The target was coenzyme PQQ synthesis protein D (PqqD) from Clostridium.

Target sequence: METSKKISLETVIIQKTGLDTTNMDGEIVMMDIDRGKYYCFNEVGSRIWELIERKFSVRELIKVLLNEFEVDEKTCEDSVLIFLNRIYNEELISVV

Starting nanobody sequence (both chains numbered sequentially): EVQLVESGGGLVQTGDSLRLSCAASGSINGLFIMAWFRQAPGKQRELVARVIGAGLTKYADFAKVRFTISRDTAKQTVYLQMSSLRPEDTAVYYCAVSPFMDRYWGQGTQVTVSS

All structures, and all gains or losses in binding described here, were computational estimates rather than measurements.

## Candidate 1

Adding G30N/L31N/I52M/G53H to the starting binder was predicted to make binding much weaker, and no reliable pose emerged. Leu31 (CDR1) and Ile52 (CDR2) had both rested on the target's Val44 and Phe69. Polar Asn31 probably suited this hydrophobic patch poorly, although the other changes could have contributed.

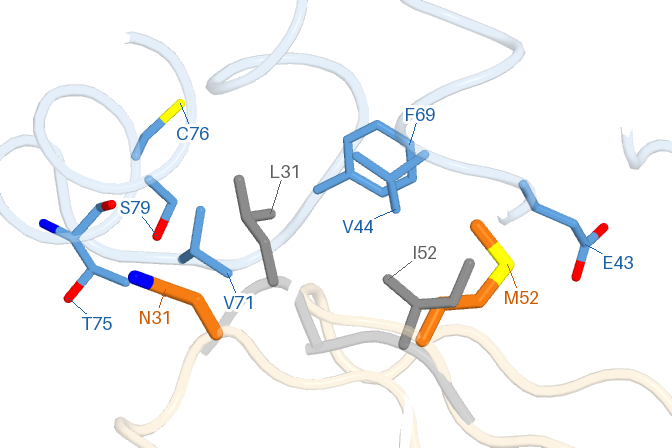
L31N/I52M overlaid on the earlier pose near target Val44 and Phe69, with old side chains gray, new ones orange and target residues blue. These views use one predicted model apiece and draw its polar contacts as dashes; the text goes by what most predictions agree on, which may be fewer bonds.

## Candidate 2

The L31I/S98Q substitutions sharply reduced predicted affinity. In CDR3, Gln98 kept the backbone hydrogen bond to the target's Asn42 and also packed against it. Ile31, however, held none of the contacts that Leu31 had made with target Val44, Phe69, Val71 and Cys76, suggesting that shape mattered here as well as hydrophobicity.

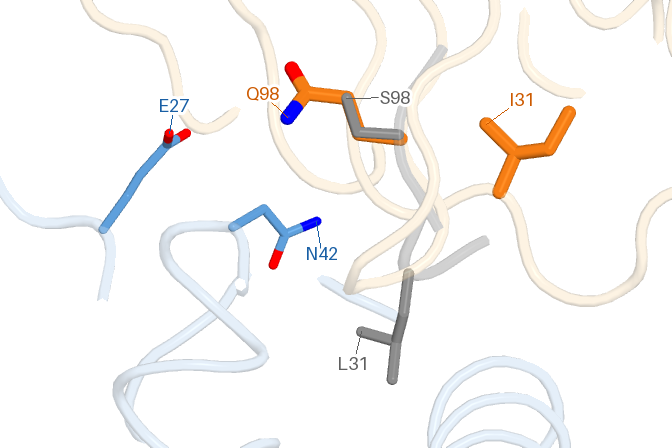
L31I/S98Q near target Glu27 and Asn42, with the old binder overlaid on the new pose.

## Candidate 3

The effect of L56F/K58L/S98N/P99L was a large fall in computed affinity, with the binder's placement uncertain. In CDR2, Leu56 had lain against the target's Phe69, and Lys58 had formed a salt bridge with its Asp25. Leucine could not supply that charge, but the loss was not separable from the other changes, including two beside target Asn42.

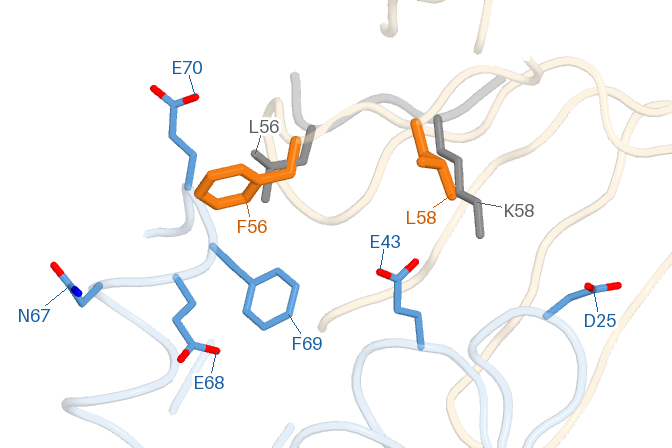
L56F/K58L near target Asp25 and Phe69.

## Candidate 4

With N29P/G53K added, binding was expected to be far weaker, and no dependable complex was obtained. Asn29 (CDR1) had only grazed the target's Thr75 and Ser79, and Gly53 (CDR2) its Glu70. Such slight contacts did not explain the result; proline may have constrained the loop, or lysine may have lacked room.

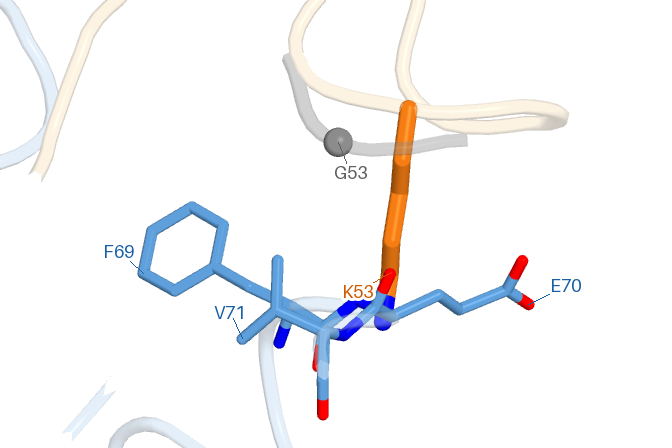
G53K overlaid on the earlier pose near target Phe69, Glu70 and Val71.

## Candidate 5

The R50K/F100N substitutions greatly reduced modelled affinity and left the pose unresolved. Arg50 (CDR2) had paired with the target's Glu43. Phe100 (CDR3) had sat among target helix residues Val44, Gly45, Ile48, Ser79, Val80 and Phe83. Lysine preserved the charge, so placing a small amide in this largely nonpolar pocket seemed the likelier cause.

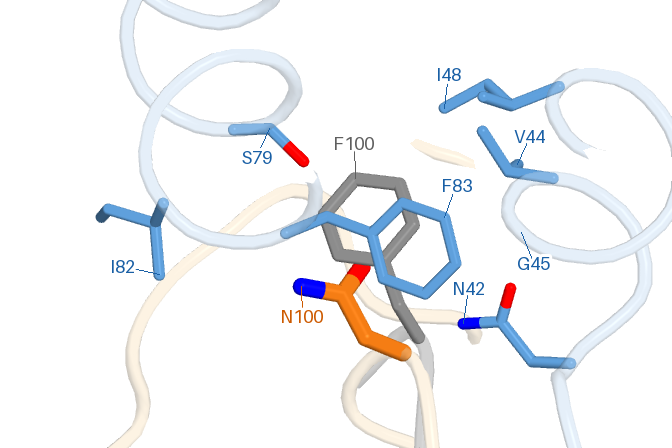
F100N near target Val44, Ile48 and Phe83.

## Candidate 6

N29S/F100G lowered predicted affinity steeply, yielding no trustworthy pose. Binder position 29 had been peripheral, whereas glycine at 100 removed the whole ring from the target pocket. The added flexibility may also have disfavored the main-chain hydrogen bond that Phe100 had made with target Asn42.

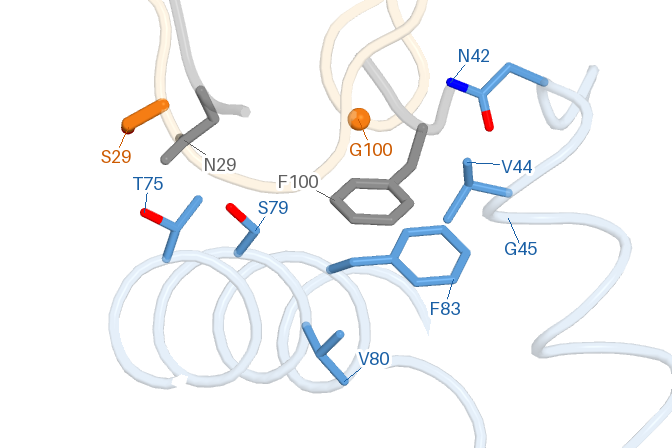
N29S/F100G overlaid on the earlier pose near target Val44, Thr75, Ser79 and Phe83.

## Candidate 7

Adding K58H/M101I was predicted to weaken binding greatly, and the binder found no clear position. Met101 (CDR3) had lain between the target's strand residues Tyr39 and Phe41 and helix residues Phe83, Arg86 and Ile87. Branched isoleucine may have fitted this groove less well, while mostly neutral His58 was a poor replacement for lysine opposite target Asp25.

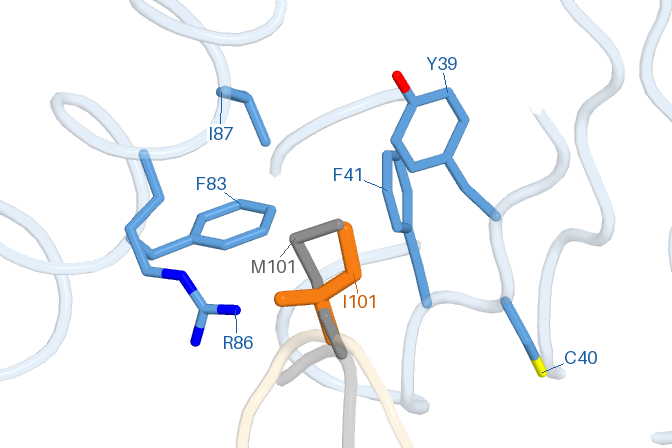
M101I near target Tyr39, Phe41, Phe83 and Ile87.

## Candidate 8

The G30S/G53A/A54R/P99Q substitutions enhanced predicted affinity, and this candidate became the working design. All four original residues had made only glancing contact. Ser30 now hydrogen-bonded to the backbone of target Glu70, Ala53 packed against Phe69, and Arg54 bonded to the backbones of Asn67 and Glu68. Gln99 remained marginal.

Elsewhere, binder Arg50 gained a salt bridge to target Asp25, while Ile52 lost its packing on Val44 and Phe69. The new hold on the target's acidic loop plausibly outweighed such losses, though no change was tested alone.

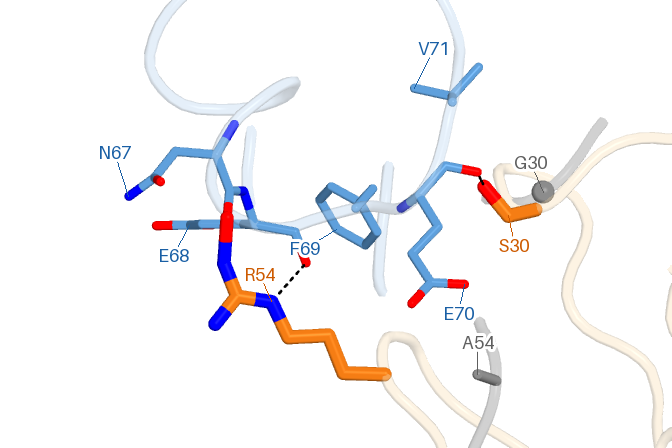
G30S/A54R near target Asn67, Glu68 and Glu70, with the old binder overlaid on the new pose.

## Candidate 9

The effect of R50E/R54F/K58F/D102G on the working design was a large drop in computed affinity, without a credible pose. Arg50, Arg54 and Lys58 had engaged target Asp25, Glu43 and Glu68, and Asp102 (CDR3) had paired with target Arg86. All four charges were removed or reversed, and Glu50 was probably repelled by the acidic surface.

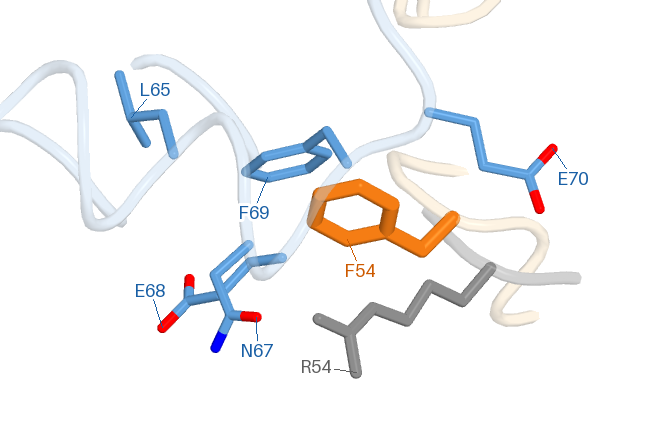
R54F overlaid on the earlier pose near target Asn67, Glu68 and Glu70.

## Candidate 10

With N29F/L56N added, binding was expected to be much weaker, and the complex could not be modelled reliably. Asn29 had packed against the target's Thr75, while Leu56 no longer held a stable contact. These modest interactions offered little explanation.

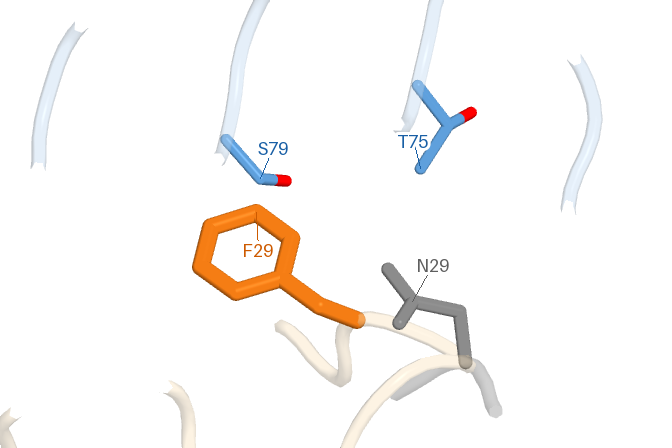
N29F overlaid on the earlier pose near target Thr75 and Ser79.

## Candidate 11

The N29F/G55S substitutions also strongly reduced predicted affinity, leaving the binder's orientation uncertain. Gly55 (CDR2) had made no persistent target contact. The change shared with the previous candidate was Phe29, suggesting that its ring was hard to accommodate in CDR1 as that loop then stood.

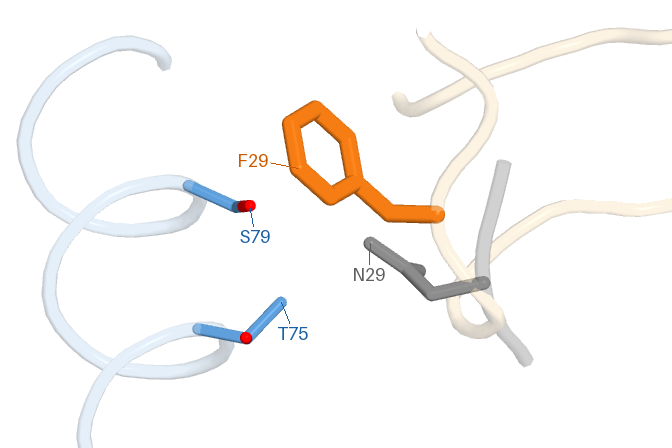
N29F overlaid on the earlier pose beside target Thr75 and Ser79.

## Candidate 12

S30G/Q99L lowered modelled affinity substantially, and no convincing pose was found. Glycine removed the hydroxyl available to bond with the backbone of target Glu70, although the starting binder had docked with Gly30. Leucine at 99, beside polar target Asn42 and Ser79, had also appeared in candidate 3 and may have been poorly tolerated.

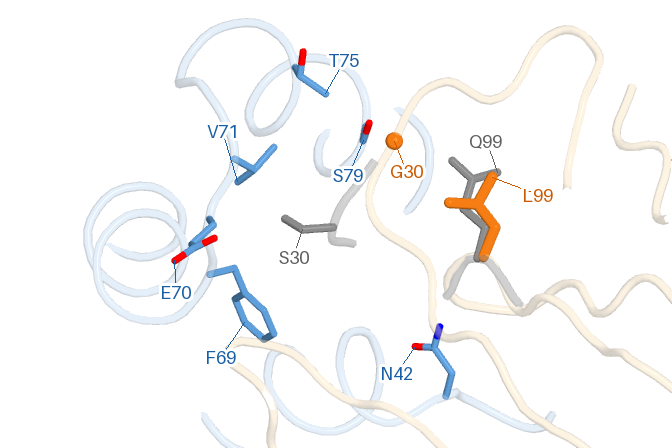
S30G/Q99L overlaid on the earlier pose near target Asn42, Glu70 and Ser79.

## Candidate 13

Adding N29L/I33D/R54G/R103D was predicted to make binding far weaker, with no well-defined complex. Ile33 (CDR1) had packed against target Asn42 and Val44, Arg54 had held the backbone of target Asn67 and Glu68, and Arg103 (CDR3) had paired with target Glu27. Trading these for two carboxylates and a glycine probably cost contacts and introduced repulsion.

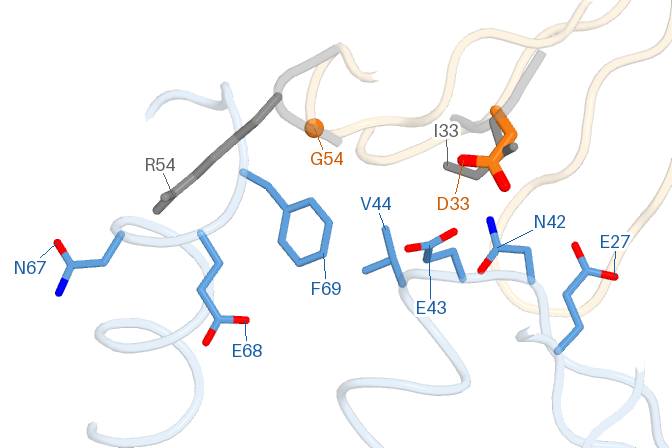
I33D/R54G near target Asn42, Glu43, Val44 and Glu68.

## Candidate 14

The N29F/F32S substitutions enhanced computed affinity and were carried into the working design. Phe29 packed against the target's helix at Ser79 and Ile82, where Asn29 had rested on Thr75. Binder Ser30 switched its hydrogen bond from Glu70 to Thr75, Ile52 regained Phe69, and Arg50 released Asp25.

Neither residue at binder position 32 contacted the target steadily. Given candidates 10 and 11, removing the bulky Phe32 may have let CDR1 rearrange to accommodate Phe29.

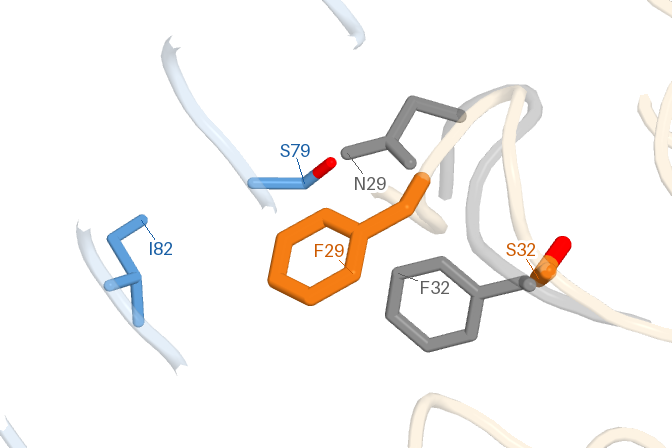
N29F/F32S near target Ser79 and Ile82, with the old binder overlaid on the new pose.

## Candidate 15

The effect of G55S/L56N was a rise in predicted affinity, and both changes were retained. Ser55 formed a hydrogen bond with target Glu70, which Gly55 had only brushed. Asn56 gave up leucine's packing on target Phe69, and binder Leu31 lost contact with Val71. Polar residues plausibly suited this acidic edge. Both changes had appeared separately in candidates 10 and 11, so their effect apparently depended on context.

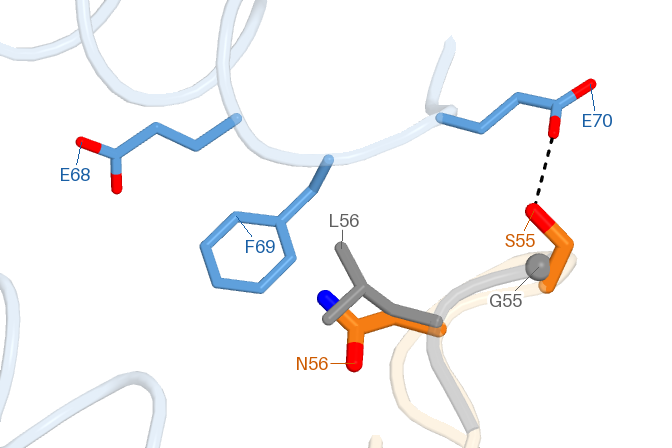
G55S/L56N near target Glu68, Phe69 and Glu70.

## Candidate 16

With Q99D/F100W added, binding was expected to be weaker, and the working design was kept. Trp100 preserved the contacts of phenylalanine, added packing on target Gly45 and hydrogen-bonded to Ser79. Asp99, like glutamine, scarcely reached target Asn42. The contacts did not explain the decline; an extra negative charge near an acidic target, or strain from the larger ring, may have contributed.

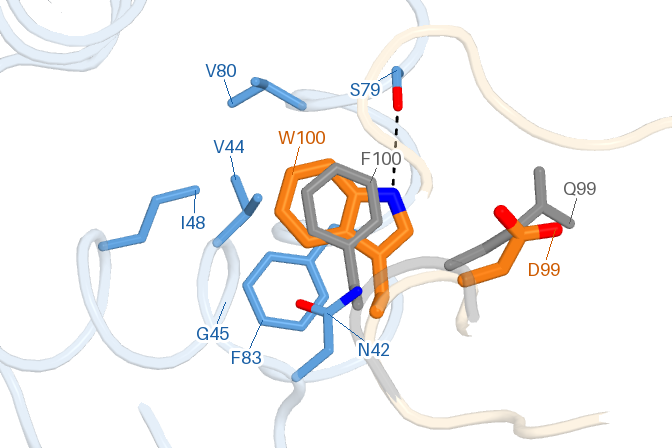
Q99D/F100W near target Asn42, Gly45, Ser79 and Phe83.

## Final design and target preferences

The best design was candidate 15, carrying N29F/G30S/F32S/G53A/A54R/G55S/L56N/P99Q. It had a confidently modelled interface and was predicted to bind far better than the starting nanobody.

Final sequence: EVQLVESGGGLVQTGDSLRLSCAASGSIFSLSIMAWFRQAPGKQRELVARVIARSNTKYADFAKVRFTISRDTAKQTVYLQMSSLRPEDTAVYYCAVSQFMDRYWGQGTQVTVSS

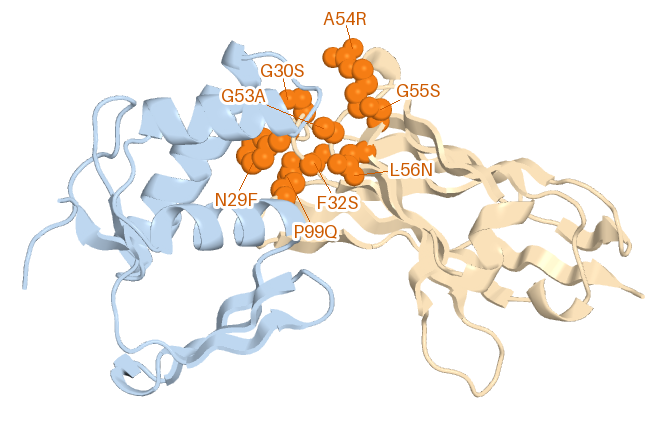
The final complex, with the target pale blue, the binder pale orange and side chains differing from the start shown as orange spheres.

The predictions favored a conserved hydrophobic core. Binder Phe100 filled the pocket lined by target Val44, Ile48, Val80 and Phe83 while its backbone bonded to Asn42, and flexible Met101 lay against target Tyr39, Phe41 and Ile87. Binder Leu31, Ile33 and Ile52 covered the patch around target Val44 and Phe69.

Around this core, they favored complementary charges: binder Arg50, Arg54 and Arg103 opposite target Glu43, Glu70 and Glu27, and Asp102 opposite Arg86. The gains came at the rim, where binder Ser30 and Ser55 hydrogen-bonded to target Thr75 and Glu70, and Phe29, accompanied by Ser32, reached target Ile82.

The predictions disfavored candidates that shrank Phe100, replaced Leu31 or Met101 even conservatively, placed long or bulky side chains at binder position 53, or added negative charge facing the target's acidic surface. Because changes were always combined, these preferences for individual positions remained inferences.